# Shaping a minibinder against sarcosine oxidase subunit gamma

The binder covers a mostly helical surface on the gamma subunit of an alphaproteobacterial sarcosine oxidase. The target's C-terminal helix runs through this patch, with the N-terminal segment and a few loops alongside. Leucines and aromatic rings lie in the middle, bordered by acidic side chains.

Target sequence: MADLLRDMPLSADVIDYSELKIKPQHLGVVMVQQSDIVAKSPRDLPSFGNVMMQDGVTIFSAIPNQWLHICQLDKIDEAIANYKAKITSENIVISCMSDQYIVFEINGDQAQNLLAKGCELDLSISNFKQNSCARTLLAHLNVVIWRETDDGFKLLIDASFAAHLWLWLEGAALEFG

Starting binder, 75 residues: MSLREIMKKIRKFRKRIEKALKKDDDVSEEEVKELYEEMRRILKEARKYKKNKEVRKYLDKLTDALLELMIKYEQ

Predicted complex (target, then binder):
Amino acid sequence: MADLLRDMPLSADVIDYSELKIKPQHLGVVMVQQSDIVAKSPRDLPSFGNVMMQDGVTIFSAIPNQWLHICQLDKIDEAIANYKAKITSENIVISCMSDQYIVFEINGDQAQNLLAKGCELDLSISNFKQNSCARTLLAHLNVVIWRETDDGFKLLIDASFAAHLWLWLEGAALEFG
Amino acid sequence: MSLREIMKKIRKFRKRIEKALKKDDDVSEEEVKELYEEMRRILKEARKYKKNKEVRKYLDKLTDALLELMIKYEQ
């Protein structure tokens, strides 16, 4: 499998238009999975399809009984340690997934219009409210999308497809420049 | 680069991608990387024509074709 990510200049090649900003990020990603059907869901975690933000950590569930925790890379070890200290059940698996994913920030008045060019999900605010998340396709690529503000979205994608998503975003954004 | 020149470049590059799509399992990592970098150069050159609907239409088709190739390669 090709690793095209190495050729992607994450910090130097952003889109920064007045109504549209797109920035790829390599963030800390911790996956928490509940393996036991009968076990009670952990407290203080969002329900399926929802996002919670707490203490600089974004937490969401886009797959039943699975939660992703998104934070700065330098906070990942602390986040894992804090979680392990709170979890006494053998039914919870905690995995660091930071190397598996890239996050794209998409902000601005044109963010929704940009994403609508390639996304099957209805991204209108009435159907995809603030702090909603979903697994969907964007330009035929599997992503998790979540809305943080009226004009702000984030996309999570497998790192092996980050260059593909960046290419589509660059082309799609051209008209908004 | 003039509009005529960028459109000629786009059409030529599209043929190159279409040829690569027909190769099944023969597309190398080096070739995919070269096509990706060339597409990014074309997008940068096309920025001066960002308000031209015809240029955008052809770029969308070009991007779609290259994306199909890149997805096939990753699978």
């Amino acid at each position: 499998m090709a690793d095209l990510l190495r050729d992607m200049p994450l910090s130097a090649d952003v889109i920064d238009y007045s109504e549209l900003k797109i920035k790829p990020q390599h963030l800390g990603v911790v996956m928490v999975q509940q393996s036991d059907i009968v076990a009670k869901s952990p407290r203080d975690l969002p329900s399926f399809g929802n996002v919670m933000m707490q203490d600089g950590v974004t937490i969401f569930s886009a797959i039943p009984n699975q939660w992703l925790h998104i934070c700065q890379l330098d906070k990942i070890d602390e986040a894992i340690a804090n979680y392990k200290a709170k979890i006494t059940s053998e039914n919870i698996v905690i995995s660091c997934m930071s190397d598996q994913y890239i996050v794209f920030e998409i902000n601005g008045d044109q963010a929704q219009n940009l994403l609508a060019k390639g996304c099957e999900l209805d991204l209108s605010i009435s159907n995809f409210k603030q702090n909603s998340c979903a697994r969907t396709l964007l330009a035929h690529l599997n992503v998790v999308i979540w809305r943080e503000t009226d004009d702000g979205f984030k996309l999570l994608i497998d790192a092996s497809f980050a260059a593909h998503l960046w290419l589509w975003l660059e082309g799609a954004a051209l008209e908004f420049g | 680069m003039s509009l005529r020149e960028i459109m000629k470049k786009i059409r030529k590059f599209r043929k190159r991608i279409e040829k690569a799509l027909k190769k099944d399992d023969d597309v190398s990592e080096e070739e995919v990387k070269e096509l990706y970098e060339e597409m990014r150069r074309i997008l940068k050159e096309a920025r001066k024509y960002k308000k031209n609907k015809e240029v955008r239409k052809y770029l969308d088709k070009l991007t779609d074709a290259l994306l199909e190739l890149m997805i096939k390669y990753e699978q």

The binder meets this surface with its second and third helices. Each variant adds mutations to the template, meaning the best design so far, which is initially the starting sequence. All structures and binding effects described here are computed; none is measured.

## Variant 1

In silico, the affinity of Arg40→Gln/Arg56→Glu/Leu67→Ile falls far below the template's. Binder Arg40 forms salt bridges with target Asp13 and Glu170, whereas glutamine keeps only a hydrogen bond to Glu170. The new Glu56 pairs with target Lys117 but sits near the like charge of target Glu175, and Ile67 loses touch with target His164. Removing positive charge beside acidic residues is a plausible cause, and the template stays.

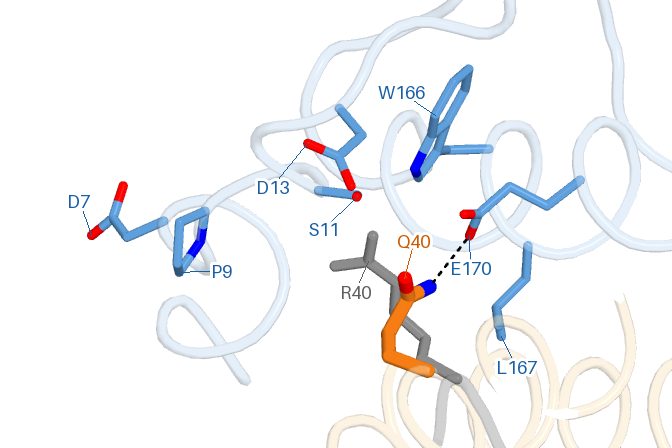
Arg40→Gln near target Asp13 and Glu170, with the old side chain gray, the new one orange and target residues blue. The close-ups each come from a single predicted structure, whose polar contacts are dashed; only those that persist from model to model count as bonds in the text.

## Variant 2

Predicted affinity for Lys50→Arg/Ile71→Met/Glu74→Gln: improved. Arg50, in the binder's loop, adds a hydrogen bond to the backbone of target Gly177. Flexible Met71 reaches target Phe161 as well as Leu141. Gln74, whose amide can donate hydrogen bonds as a carboxylate cannot, bonds to the backbone of target Ser160. Together these seem to outweigh a lost backbone hydrogen bond from binder Met70 to target His164, and all three mutations enter the template.

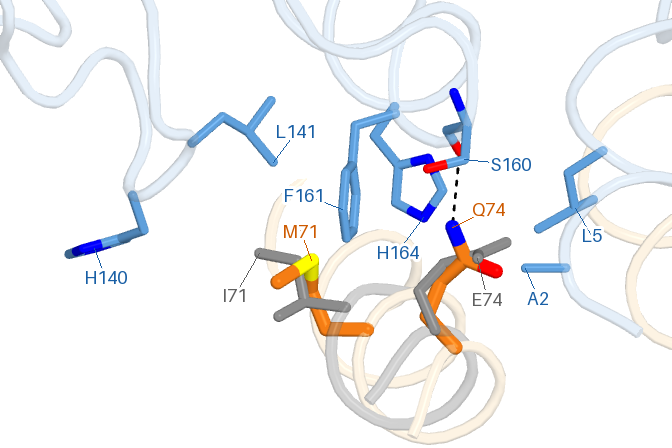
Glu74→Gln and Ile71→Met with target Leu141, Ser160, Phe161 and His164.

## Variant 3

With Arg47→Leu/Arg50→Lys/Thr63→Asn introduced, the predicted affinity falls. Leu47 settles against target Leu174, which the arginine only grazed, and Lys50 preserves the hydrogen bond to target Gly177. Asn63 still meets target Leu167, though binder Met71 slips off target Leu141. A polar amide may suit the leucine's surface poorly, but the contacts offer no clear explanation. The template is unchanged.

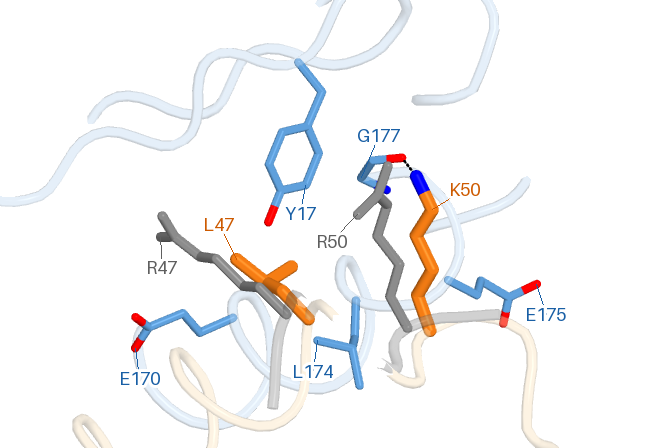
Arg50→Lys and Arg47→Leu beside target Tyr17, Leu174 and Gly177.

## Variant 4

Swap in Val32→Ile/Leu43→Ile/Asp64→Met/Tyr73→Ala and the binder is predicted to bind more strongly. Ile32 reaches target Leu4, and Ile43 adds target Leu174 to its contacts with Glu170 and Gly171. Met64 lies against target His140, where the aspartate had no stable partner. Tyr73 was marginal to the interface, so little contact is lost there.

Elsewhere, binder Lys51 hydrogen-bonds to the backbone of target Glu175, Arg56 forms a salt bridge with that glutamate, and Gln74 bonds to target His164. The gain may be shared between wider nonpolar coverage and these polar links. All four mutations are carried forward.

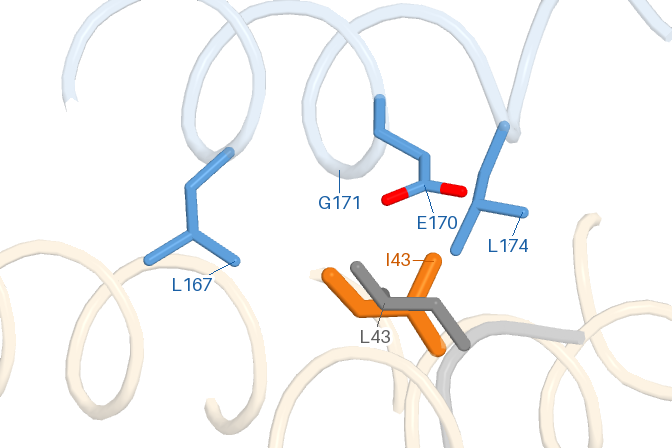
Leu43→Ile among target Leu167, Glu170, Gly171 and Leu174.

## Variant 5

In silico, Arg40→His/Met64→Lys/Leu66→Phe has much lower affinity than the template. Histidine is shorter than arginine and mostly neutral, and it retains just a hydrogen bond to target Glu170. Lys64 gives up target His140, while Phe66 stays on target Leu167. Binder Lys44 picks up target Asp13, but this apparently cannot offset the losses, which include Arg56's salt bridge. The template stands.

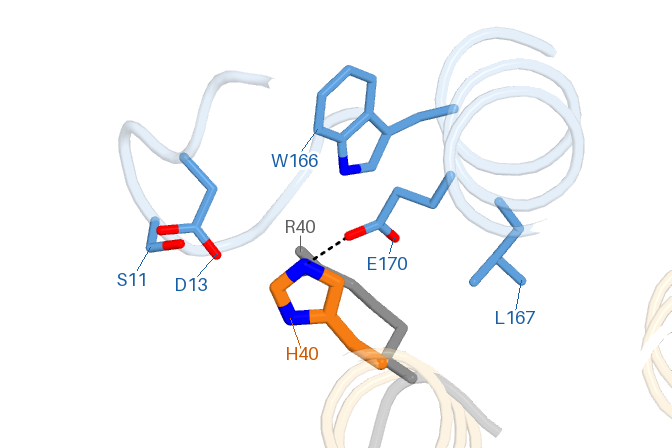
Arg40→His with target Asp13, Trp166 and Glu170.

## Variant 6

Predicted affinity for Ile43→Glu/Arg56→Glu/Ala73→Gly/Gln74→Met: severely compromised. The binder cannot be placed reliably on the target, so only the old contacts can guide us. The new glutamates would lie near target Glu170 and Glu175, inviting repulsion. Methionine cannot reproduce Gln74's hydrogen bonds, and glycine tends to destabilize a helix. Any of these might contribute, and none is kept.

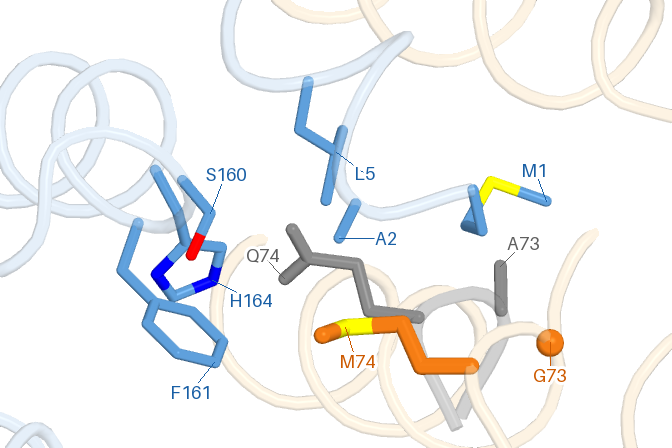
Gln74→Met and Ala73→Gly with target Met1, Ser160, Phe161 and His164.

## Variant 7

With Arg47→Phe/Thr63→Val/Leu67→Ile introduced, the computed affinity rises. Phe47 spreads its ring across target Tyr17, Leu174 and Gly177, where the arginine rested only on Leu174. Val63 keeps threonine's shape and its partners, target Leu167 and Trp168, while replacing a hydroxyl with a methyl group. Ile67 retains target His164 and Trp168, and binder Met70 gains target Ala163.

A better match to this nonpolar surface is the likely benefit, and the variant becomes the template. Notice that Leu67→Ile also appears in variant 1: a group's outcome says little about any single member.

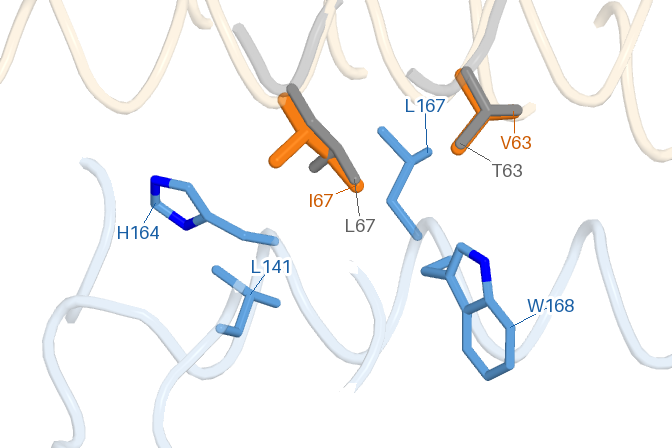
Leu67→Ile and Thr63→Val against target His164, Leu167 and Trp168.

## Variant 8

Swap in Met39→Lys/Arg40→Ala/Phe47→Leu/Ala73→His and the model gives a far weaker binder. Ala40 is too short and lacks the charge to bridge target Asp13 and Glu170, though Lys39 now pairs with Glu170. Leu47 loses target Gly177, and His73 finds no lasting partner. Binder Ile43 also withdraws from target Gly171 and Leu174. A neighboring lysine seems unable to stand in for Arg40, and the template is retained.

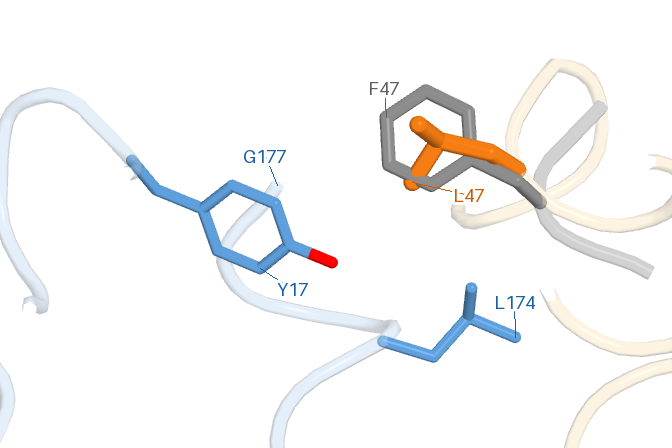
Phe47→Leu beside target Tyr17, Leu174 and Gly177.

## Variant 9

In silico, affinity declines steeply for Arg40→Phe/Arg56→Glu/Ile67→Ala. Phe40 trades its salt bridges for nonpolar contact with target Trp166 and Leu167. Glu56 again reaches target Lys117 at the price of sitting near Glu175. Ala67 no longer reaches target Trp168, and binder Tyr36 shifts its hydrogen bond from the backbone of target Ala163 to His164. The new contacts appear to be poor compensation, so the template stays.

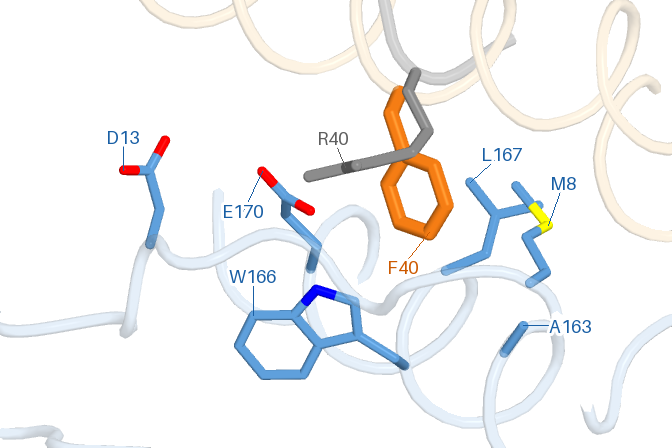
Arg40→Phe among target Asp13, Trp166, Leu167 and Glu170.

## Variant 10

Predicted affinity for Asp25→Glu/Lys33→Leu/Tyr49→His: essentially unaltered. Binder positions 25 and 49 have no consistent target contact before or after. Leu33 touches target Met8 in place of Leu4, which looks like an even exchange. The mutations are not adopted.

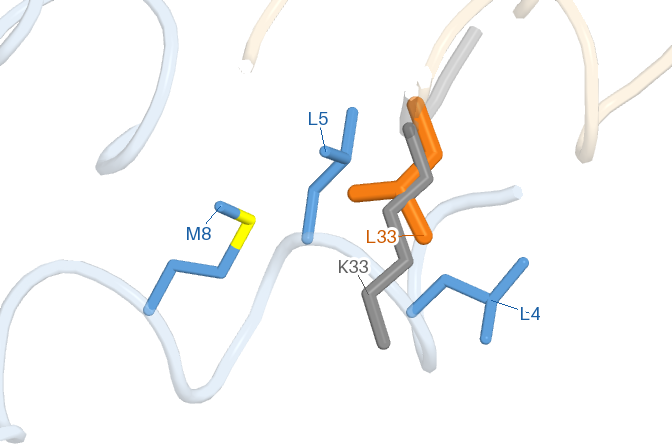
Lys33→Leu near target Leu4, Leu5 and Met8.

## Variant 11

With Ile43→Leu/Ala73→Ser/Gln74→Glu introduced, the modelled affinity holds steady. Leu43 keeps target Glu170 and Gly171 but loses Leu174, and Ser73 brushes target Met1 as alanine does. Glu74 stays on target Phe161 without the hydrogen bonds to Ser160 and His164. Two earlier mutations are thus reversed at no evident cost, suggesting that their extra contacts are dispensable here. The template remains.

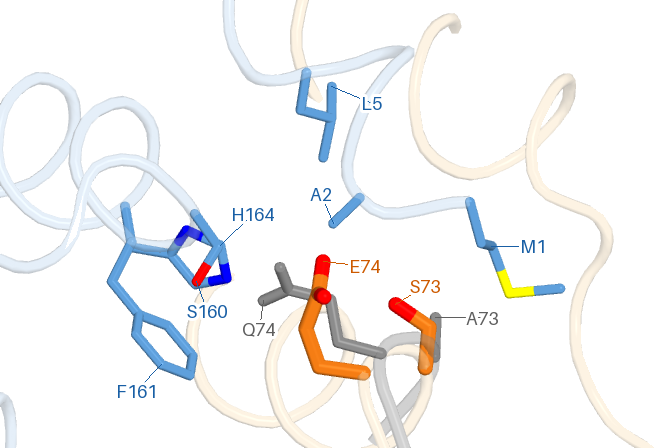
Gln74→Glu and Ala73→Ser with target Met1, Ser160, Phe161 and His164.

## Variant 12

Swap in Glu29→Ala/Phe47→Tyr/Ala73→Val and the binder is expected to bind much like the template. Tyr47 covers the same target Tyr17, Leu174 and Gly177, so there seems to be room for a hydroxyl. Ala29 loses a hydrogen bond to the backbone of target Met1, while Val73 gains contact with that residue. The template is kept.

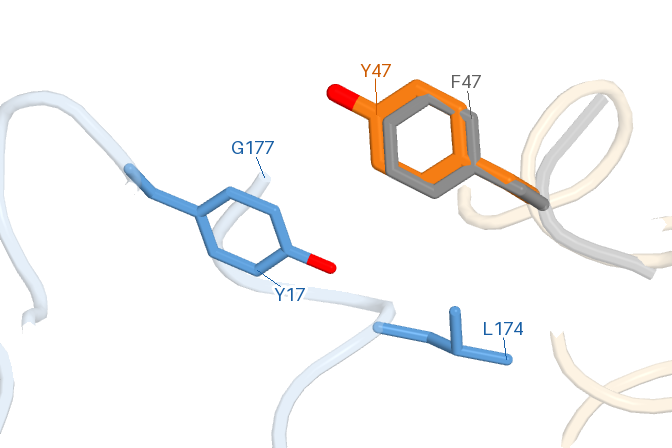
Phe47→Tyr against target Tyr17, Leu174 and Gly177.

## Variant 13

In silico, the Asp60→Leu/Ile67→Thr/Gln74→His variant's affinity declines relative to the template. Leu60 gains contact with target Gly171 and Ala172, but the smaller, polar Thr67 leaves target His164 and Trp168 for Leu141. Binder Leu66 and Met70 also lose contacts along the target helix. His74 lacks glutamine's hydrogen bonds, but so does Glu74 in variant 11, which makes disturbed packing around position 67 the likelier cause. Nothing is carried forward.

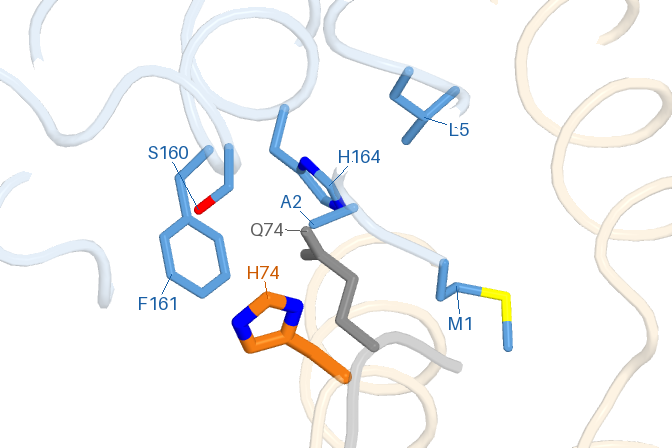
Gln74→His near target Ala2, Ser160, Phe161 and His164.

## Variant 14

Predicted affinity for Ala20→Leu/Glu29→Asp/Asn52→Asp: on par with the template. Binder positions 20 and 52 stay clear of the target, and the shorter Asp29 only skims target Met1. Binder Arg56 loses its salt bridge to target Glu175 with no apparent penalty. The trouble with Glu56 may therefore owe more to repulsion, or to accompanying mutations, than to the missing bridge. The template stays.

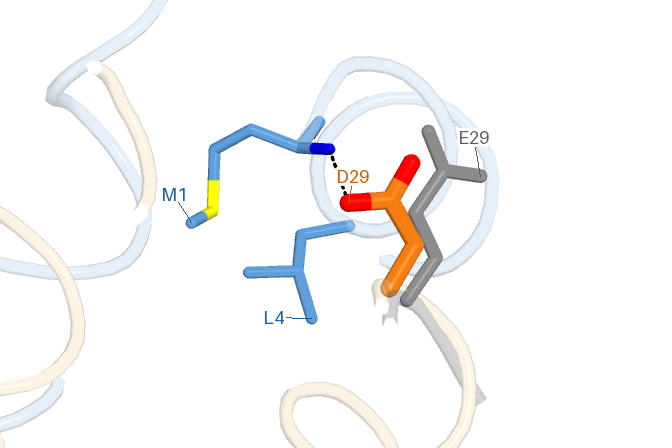
Glu29→Asp beside target Met1 and Leu4.

## Variant 15

With Glu29→Asp/Phe47→Leu/Val55→Met/Asp60→Ala introduced, the predicted affinity stays about level. Leu47 retains only target Leu174, Asp29 retains target Leu4, and neither Met55 nor Ala60 engages the target. Binder Lys51 and Arg56 also lose their polar links to target Glu175. The contacts do not explain why this costs so little, but the result suggests that Leu47 is not the main problem in variant 8. The template is unchanged.

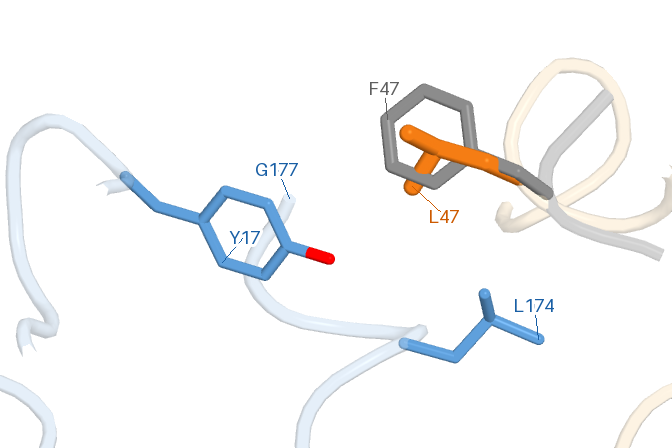
Phe47→Leu with target Tyr17, Leu174 and Gly177.

## Variant 16

Swap in Glu29→Asp/Ile43→Arg/Arg50→Ser/Met71→Ile and the binder ends up much weaker in the prediction. Arg43 gains a salt bridge to target Glu170 and a hydrogen bond to the backbone of Leu167, but loses Leu174. Ser50 no longer reaches target Gly177, and Ile71 only grazes target Phe161. Binder Tyr36 and Phe47 lose contacts too. Since Asp29 is tolerated in other variants, suspicion falls on the remaining three mutations; a bulky charge at position 43 may disturb the fit. The template stands.

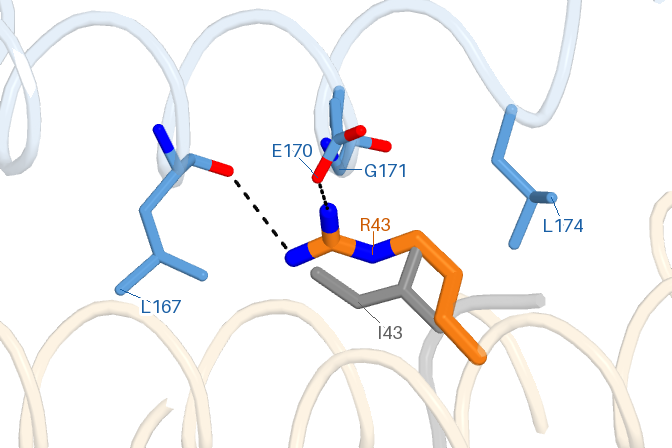
Ile43→Arg among target Leu167, Glu170, Gly171 and Leu174.

## The final design

The best design overall is variant 7, which also carries the mutations of variants 2 and 4. It is predicted to bind far better than the starting sequence, with a confidently modelled interface.

Final sequence: MSLREIMKKIRKFRKRIEKALKKDDDVSEEEIKELYEEMRRIIKEAFKYRKNKEVRKYLDKLVMALIELMMKAQQ

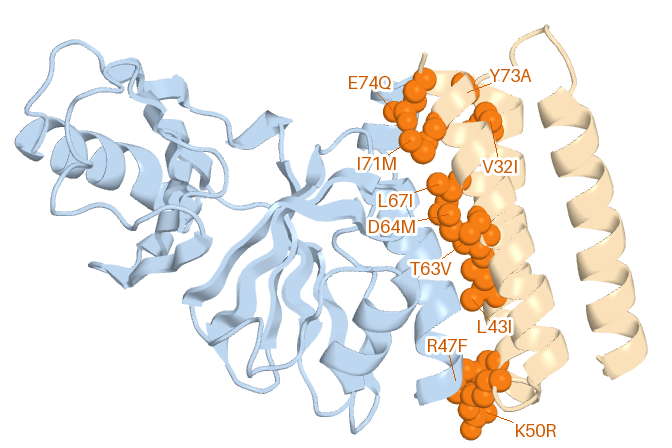
The final complex, with the target pale blue, the binder pale orange and side chains that differ from the start as orange spheres.

## What the target wants

The predictions favor nonpolar side chains along the target's C-terminal helix, although no mutation is tested alone. Binder Tyr36, Met39, Val63, Leu66, Ile67 and Met70 cover target Ala163, His164, Leu167 and Trp168. Position 43 suits isoleucine or leucine, and position 47 suits an aromatic ring over target Tyr17 and Leu174, with leucine sometimes tolerated. Methionines at 64 and 71 extend the coverage to target His140 and Phe161.

Among charged residues, the most consistent preference is for binder Arg40, which bridges target Asp13 and Glu170: every variant replacing it is predicted to be far weaker. The models also favor Arg56 near target Glu175 and a long basic side chain at position 50, reaching the backbone of target Gly177. Position 74 accepts glutamine or glutamate beside target Phe161, while 29, 33 and 73 look fairly permissive.

The changes to avoid, on these predictions, are losing Arg40, placing glutamate at 56, putting either charge at 43, and making position 67 small or polar. A new salt bridge is no assurance of a better design when existing packing is lost along with it.